# Editing a minibinder against a cyanobacterial carbohydrate-binding module

The binder covered a surface of loops and short stretches of strand on its target, a Cyanophyceae protein containing a putative carbohydrate-binding module of glycosyl hydrolase family 98. The structures and outcomes described here all came from computation rather than measurement.

Target sequence: MQKSILQAAILSISLVTMGASPLQAQTQVSLVQAKCVSSGLGTFRQVPLDVAISKAVYTSPFYLGAGTVSAAVTCKIRNDDDRPLFQTLRLGVGMRDNNPNSPPVTVNFYVDGDKTETKTISPGNKELLALDVSKATNVTLEAVCSSQSTYCDRVYFFNTILEPLVATTPPK

Starting binder, 77 residues: QIVFSDNFTDDDYEEILEDAVYNVKQSGLTDEDKLEELAAIVPAFLKNKNLRKFLARTMKKHPEVFKEAFRKLEEQQ

A model of the two together, with the target as the first chain:
């Protein structure tokens, strides 16, 4: 019989009786659930791909391909009610093992237009980052090829997790 | 004069072309800057006899995109 009807009724009652927003359910949110808009002449593409980086396999939900230019994506991480939702954006970024002669790529990280991190990544290497987004509306990720003539391989993002704010005013 | 490293695989060369095609399609076939980026890649695939097959395969899949890219390439000559 229809088990989904019972689960929906239970969820409705729990949300009403707890007096808490859905975000206080402590669900970590993938960055790809945000509204993300590309810019620059390179490539932003949201497609799940398995890649090997530093001899480990990652499932990457999206990549930036700078080519010989740059690629950027800006993701809105704030709902229409305009309060911030998240404390931290955690992510990994890397270049896959199988293109070792690609030029390195500089990856810039912006929070509301302010550059907060810069990482230069070579093939076969990765960086793990945590960005403070506790006051943020937008996050921008930008890949810039280090060469004007040699085509840069893609940078792949993985484990892109928005961690919720811990309530700044505890529930009473 | 875009150059590719010797270690790109067959799949990587196809990915390079498909990314450039994707950019043109995503922005509309009339985006002259995206067409110029695709057109800049084409000579690198033509100059290397081993890479011409990847260009031919991608053109077969996206003939309308490459018609505009060749127009753009001819404008640059």
């Amino acid at each position: 019989m229809q088990k989904s009807i019972l689960q929906a009724a239970i969820l409705s009652i729990s949300l009403v009786t707890m007096g808490a927003s859905p975000l206080q359910a402590q669900t970590q949110v993938s960055l790809v659930q945000a509204k993300c808009v590309s810019s620059g002449l390179g490539t932003f593409r949201q497609v799940p791909l398995d890649v090997a980086i530093s001899k480990a396999v990652y499932t990457s939900p999206f990549y930036l391909g700078a080519g010989t230019v740059s690629a950027a994506v800006t993701c809105k991480i704030r709902n229409d009610d305009d309060r911030p939702l998240f404390q931290t954006l955690r992510l990994g970024v890397g270049m896959r093992d199988n293109n070792p002669n690609s030029p390195p790529v500089t990856v810039n990280f912006y929070v509301d237009g302010d550059k907060t991190e810069t990482k230069t990544i070579s093939p076969g290497n990765k960086e793990l980052l945590a960005l403070d987004v506790s006051k943020a509306t937008n996050v921008t990720l930008e890949a810039v090829c280090s060469s004007q003539s040699t085509y840069c391989d893609r940078v792949y993002f993985f484990n892109t997790i928005l961690e919720p704010l811990v309530a700044t005013t505890p529930p009473k | 004069q875009i150059v590719f490293s010797d270690n790109f695989t067959d799949d990587d060369y196809e990915e390079i072309l498909e990314d450039a095609v994707y950019n043109v399609k995503q922005s509309g076939l009339t985006d002259e800057d995206k067409l110029e980026e695709l057109a800049a890649i084409v000579p690198a695939f033509l100059k290397n006899k081993n890479l011409r097959k990847f260009l031919a395969r991608t053109m077969k899949k996206h003939p309308e995109v490459f018609k505009e890219a060749f127009r753009k390439l001819e404008e640059q000559q």

The binder's N-terminal loop ran along target residues S149 to Y151 and N99 to N101. Its first helix presented acidic side chains to target R96 and R154, and its second helix reached the target loop around L41.

1. The complex with the binder bearing F8W and N23H was predicted to be looser than with the starting design. In the binder's loop, W8 kept the contact with target N99 and added Y151 and D153. In the first helix, H23 gave up the hydrogen bond to target T43 and lay against L41 and G42. Either the extra bulk or the lost bond may have been costly, and neither edit was kept.

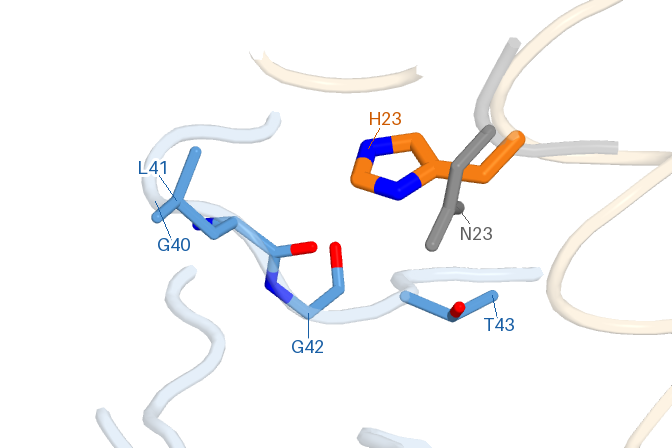
N23H beside target G40 to T43, with the old side chain gray, the new one orange and target residues blue. Only one of the repeated predictions is pictured each time, with dashes for its possible hydrogen bonds; the text goes by what most predictions agree on, which may be fewer bonds.

2. Computed scoring of F8L placed it above the starting design. Phenylalanine had rested against target N99, whereas leucine only grazed it, and binder K34 lost a hydrogen bond to the target G42 backbone. These contacts did not explain the gain, although a large ring may have suited this polar loop poorly. The mutant became the running best.

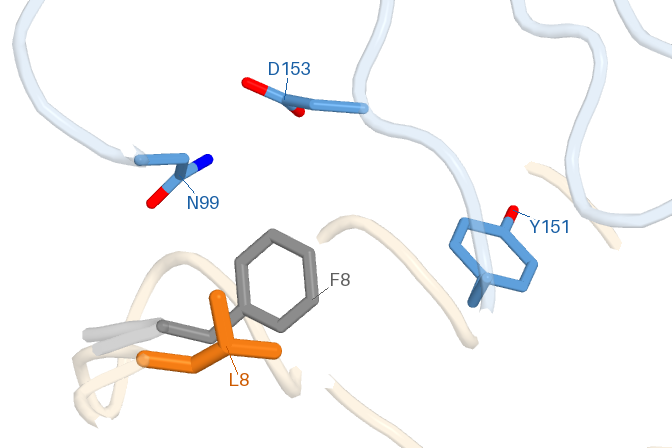
F8L beside target N99, Y151 and D153.

3. Benchmarked against the running best, the D12T and E37Y mutant ranked higher for predicted binding. In the first helix, T12 traded a salt bridge with target R96 for a hydrogen bond and packing with N99. In the second, position 37 left target L41, and the tyrosine lay against V69 while hydrogen bonding to the backbone and side chain of T68. Either new attachment could have helped, and both edits were carried forward.

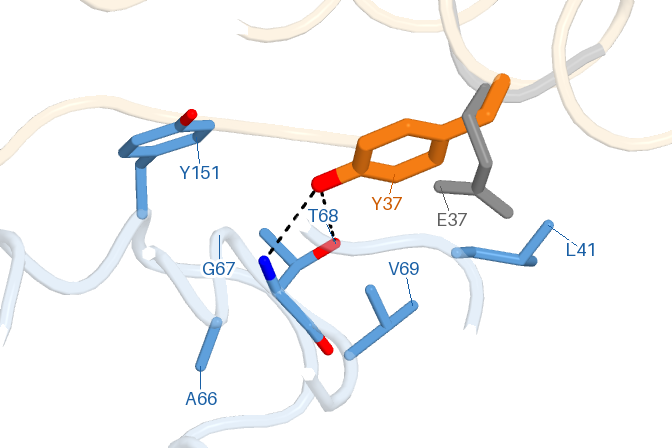
E37Y beside target L41, A66 to V69 and Y151.

4. With V3T and Y22K, the complex was expected to be far looser than with the running best. T3 preserved the loop's backbone pairing with target S149 and Y151 and added hydrogen bonds to S149 and T150. K22, in the first helix, still touched target R45, but a positive charge in place of a ring plausibly suited that arginine badly. Binder Y37 also lost its bonds to target T68. Both edits were dropped.

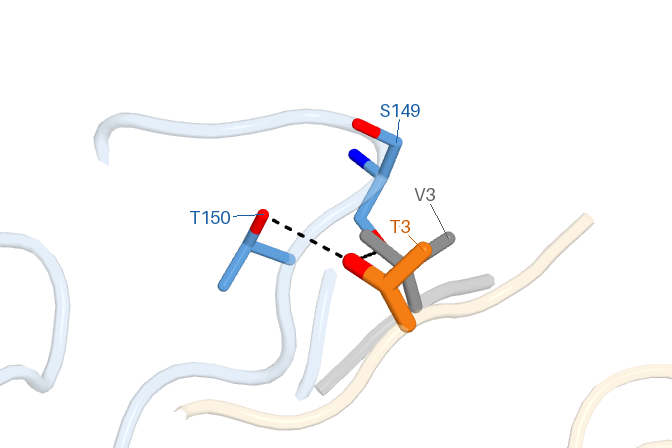
V3T beside target S149 and T150.

5. Scoring of E15Q with Y22E placed predicted binding far below that of the running best. In the first helix, E15 had formed salt bridges with target R96 and R154, whereas neutral Q15 offered only a hydrogen bond to R96 and packing against R154. E22 touched target T43 and R45 without forming a salt bridge. Losing the charge at 15, the ring at 22 or both probably mattered, and the pair was discarded.

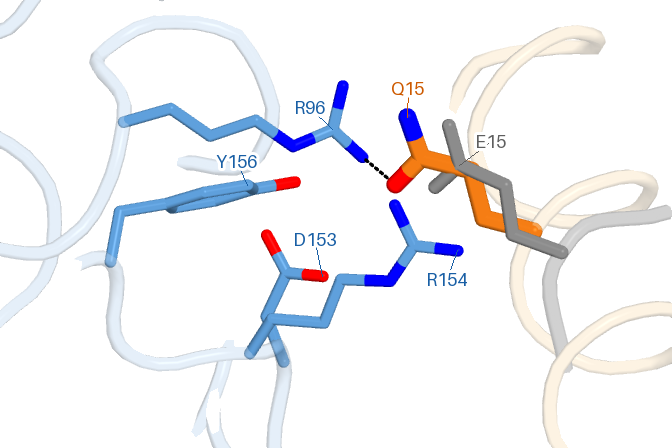
E15Q beside target R96, D153, R154 and Y156.

6. The V3T and T12S mutant ranked about equally with the running best for predicted binding and was not adopted. T3 again kept the backbone pairing, while S12 held the hydrogen bond to target N99 without threonine's packing. Since V3T was tolerated here, Y22K was the likelier cause of the fourth mutant's decline.

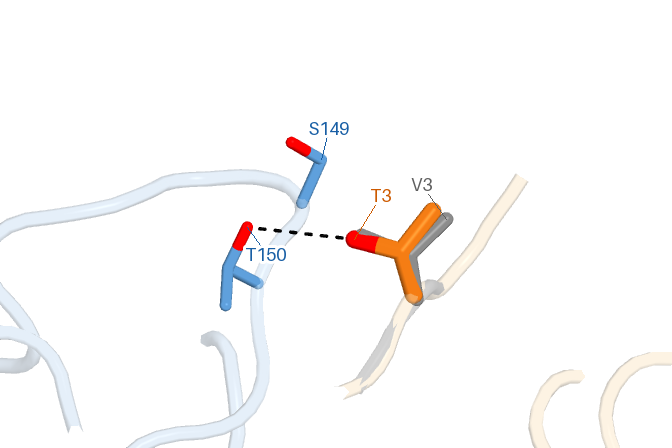
V3T with target S149 and T150.

7. The binder bearing I16L was predicted to form a far looser complex than the running best. Both isomers reached target Y151 from the first helix, but with leucine, binder V3 lost its backbone bond to Y151 and its contact with T150, and binder S5 left target N101. The altered branching apparently displaced the binder's loop, despite new contacts from its N7 and L8. Isoleucine stayed.

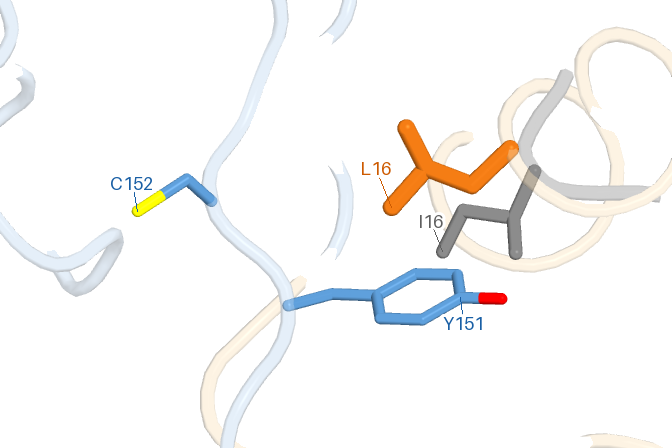
I16L beside target Y151 and C152.

8. Computed scoring put N23Y with K34F far below the running best. N23 had hydrogen bonded to target T43 and the backbone of L41 and G42. The larger Y23 merely lay against these residues and bonded to the target G65 backbone instead. F34, in the second helix, settled on target L41, while binder Y37 lost contact with target V69. Crowding at this loop was a plausible cause, and neither edit was retained.

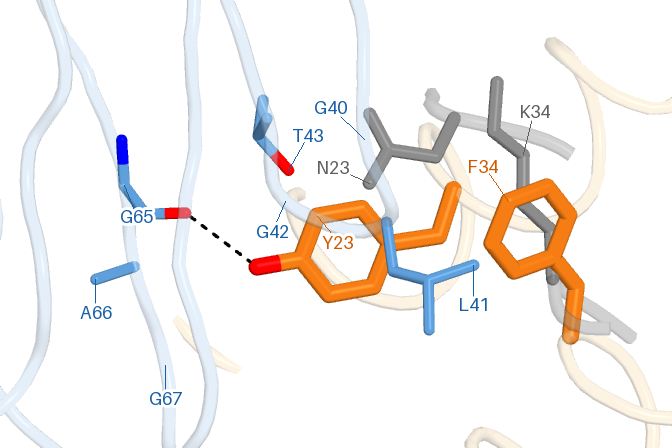
N23Y and K34F beside target G40 to T43 and G65 to G67.

9. Set against the running best, the T58S mutant ranked about equally for predicted binding. Neither side chain at this third-helix position made lasting contact with the target. A salt bridge appeared between binder E18 and target R45 without evident benefit, and threonine remained.

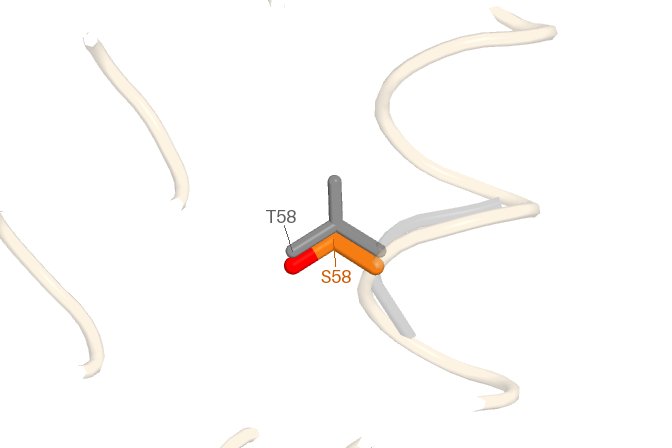
T58S, with no target residue near enough to be drawn.

10. With S5P and P43A, the complex was predicted to be tighter than with the running best. S5 had touched target N101, and P5 extended that contact to S102, T150 and Y151. Further along the loop, binder T9 gained packing against target N98 and a backbone hydrogen bond to N99. Proline restricts the backbone and may have steadied the loop. A43, in the second helix, made no lasting target contact, but removing a helical proline could have helped the fold. Both edits were carried forward.

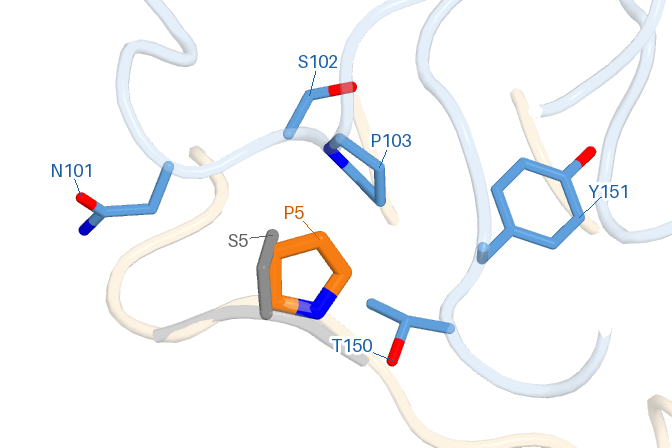
S5P beside target N101 to P103, T150 and Y151.

11. Computed scoring left N7H with Y22W roughly level with the running best, which was retained. Loop position 7 only brushed target N99 and N101 with either side chain. W22 stayed against target R45 and added a hydrogen bond to the F44 backbone, suggesting that either aromatic ring could serve beside the arginine.

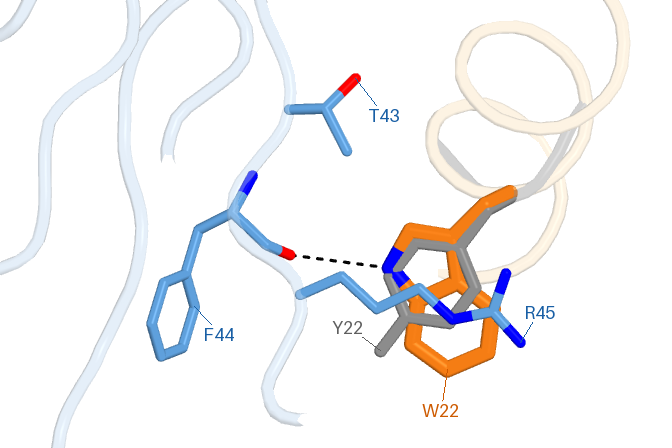
Y22W beside target T43, F44 and R45.

12. The I2Q and L8N mutant ranked far lower than the running best for predicted binding. Near the N-terminus, Q2 gained a hydrogen bond to target T68 but lost isoleucine's contact with Y151. N8 scarcely reached target N99, and binder T9 lost its hold on N98 and N99. The loop seemed to need nonpolar bulk at one or both positions, and the edits were dropped.

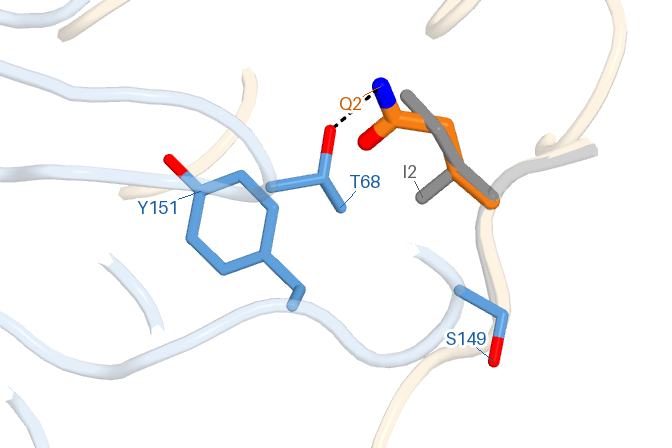
I2Q beside target T68, S149 and Y151.

13. The complex bearing P5Q was expected to be looser than with the running best. Glutamine hydrogen bonded to the target N101 backbone but gave up S102 and Y151, while binder D6, L8 and T9 each lost a contact. This single edit supported a role for proline itself, probably in packing and loop shape, and P5 was kept.

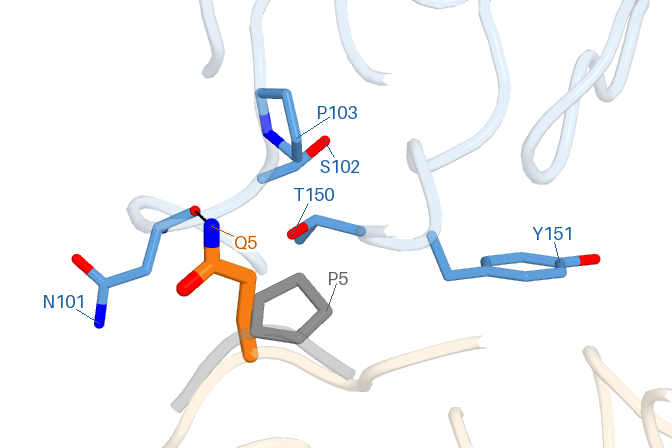
P5Q beside target N101 to P103, T150 and Y151.

14. Scoring of F4L with E15Q placed predicted binding below that of the running best. In the loop, L4 still lay against target Y151, although binder P5 and T9 lost contacts. Q15 again forfeited the salt bridges to target R96 and R154. Both mutants containing E15Q had declined, which implicated the charge without isolating it. Neither edit was adopted.

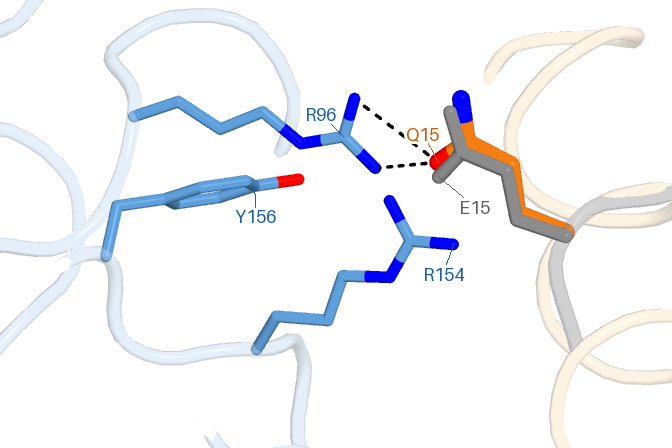
E15Q beside target R96, R154 and Y156.

15. Compared with the running best, the T9S mutant ranked about equally for predicted binding. Serine only skimmed target N98 and N99, where threonine had packed and made a backbone hydrogen bond. Those loop contacts therefore seemed to contribute little by themselves. T9 remained.

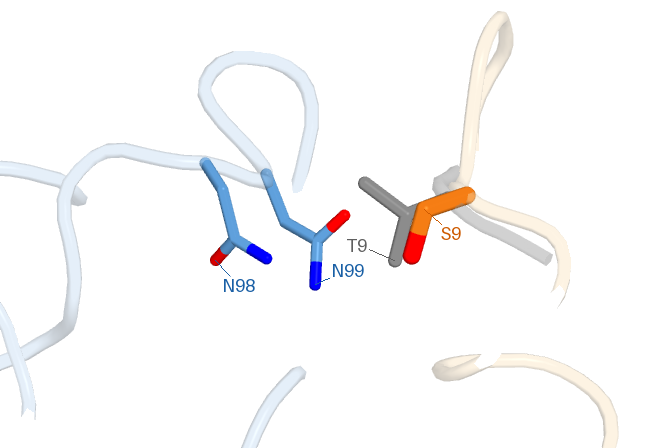
T9S beside target N98 and N99.

16. With N23D, the complex was predicted to be about as tight as with the running best. Aspartate retained the hydrogen bond and packing with target T43 but lost the bonds to the L41 and G42 backbone, while binder K34 gained one to target G40. A compact side chain bonded to T43 thus appeared sufficient. The edit was not kept.

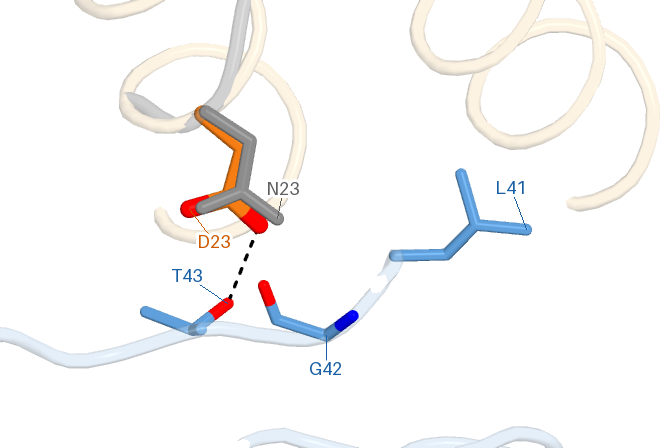
N23D beside target L41, G42 and T43.

The best design overall was the tenth mutant, carrying F8L, D12T, E37Y, S5P and P43A. It ranked far above the start for predicted binding, and its interface was modelled with confidence.

Final binder: QIVFPDNLTDDTYEEILEDAVYNVKQSGLTDEDKLEYLAAIVAAFLKNKNLRKFLARTMKKHPEVFKEAFRKLEEQQ

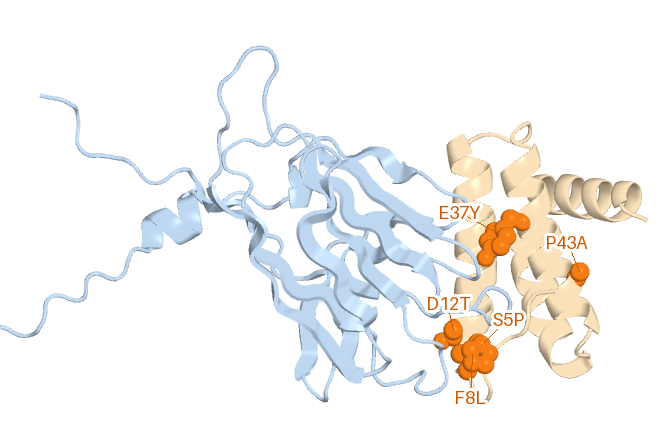
The final complex, with the target pale blue, the binder pale orange and side chains that differ from the start as orange spheres.

Against this target, the predictions favored a nonpolar cluster of binder I2, F4, P5 and I16 around target Y151, with the backbone of binder position 3 paired to target S149 and Y151. Near target N99, they preferred leucine to phenylalanine at binder position 8 and accepted a small hydroxyl side chain at 12.

Along the helices, the favored design set acidic E15 against target R96 and R154, and D19, which was never varied, against target R154 and Y63. It also had an aromatic ring at 22 for target R45, a compact hydrogen-bonding residue at 23 for target T43, and tyrosine at 37 for target T68 and V69.

The predictions argued directly against I16L and P5Q. Less certainly, because the edits came in pairs, they disfavored polar amides at binder positions 2 and 8, loss of the charge at 15, a charge at 22 and a ring at 23.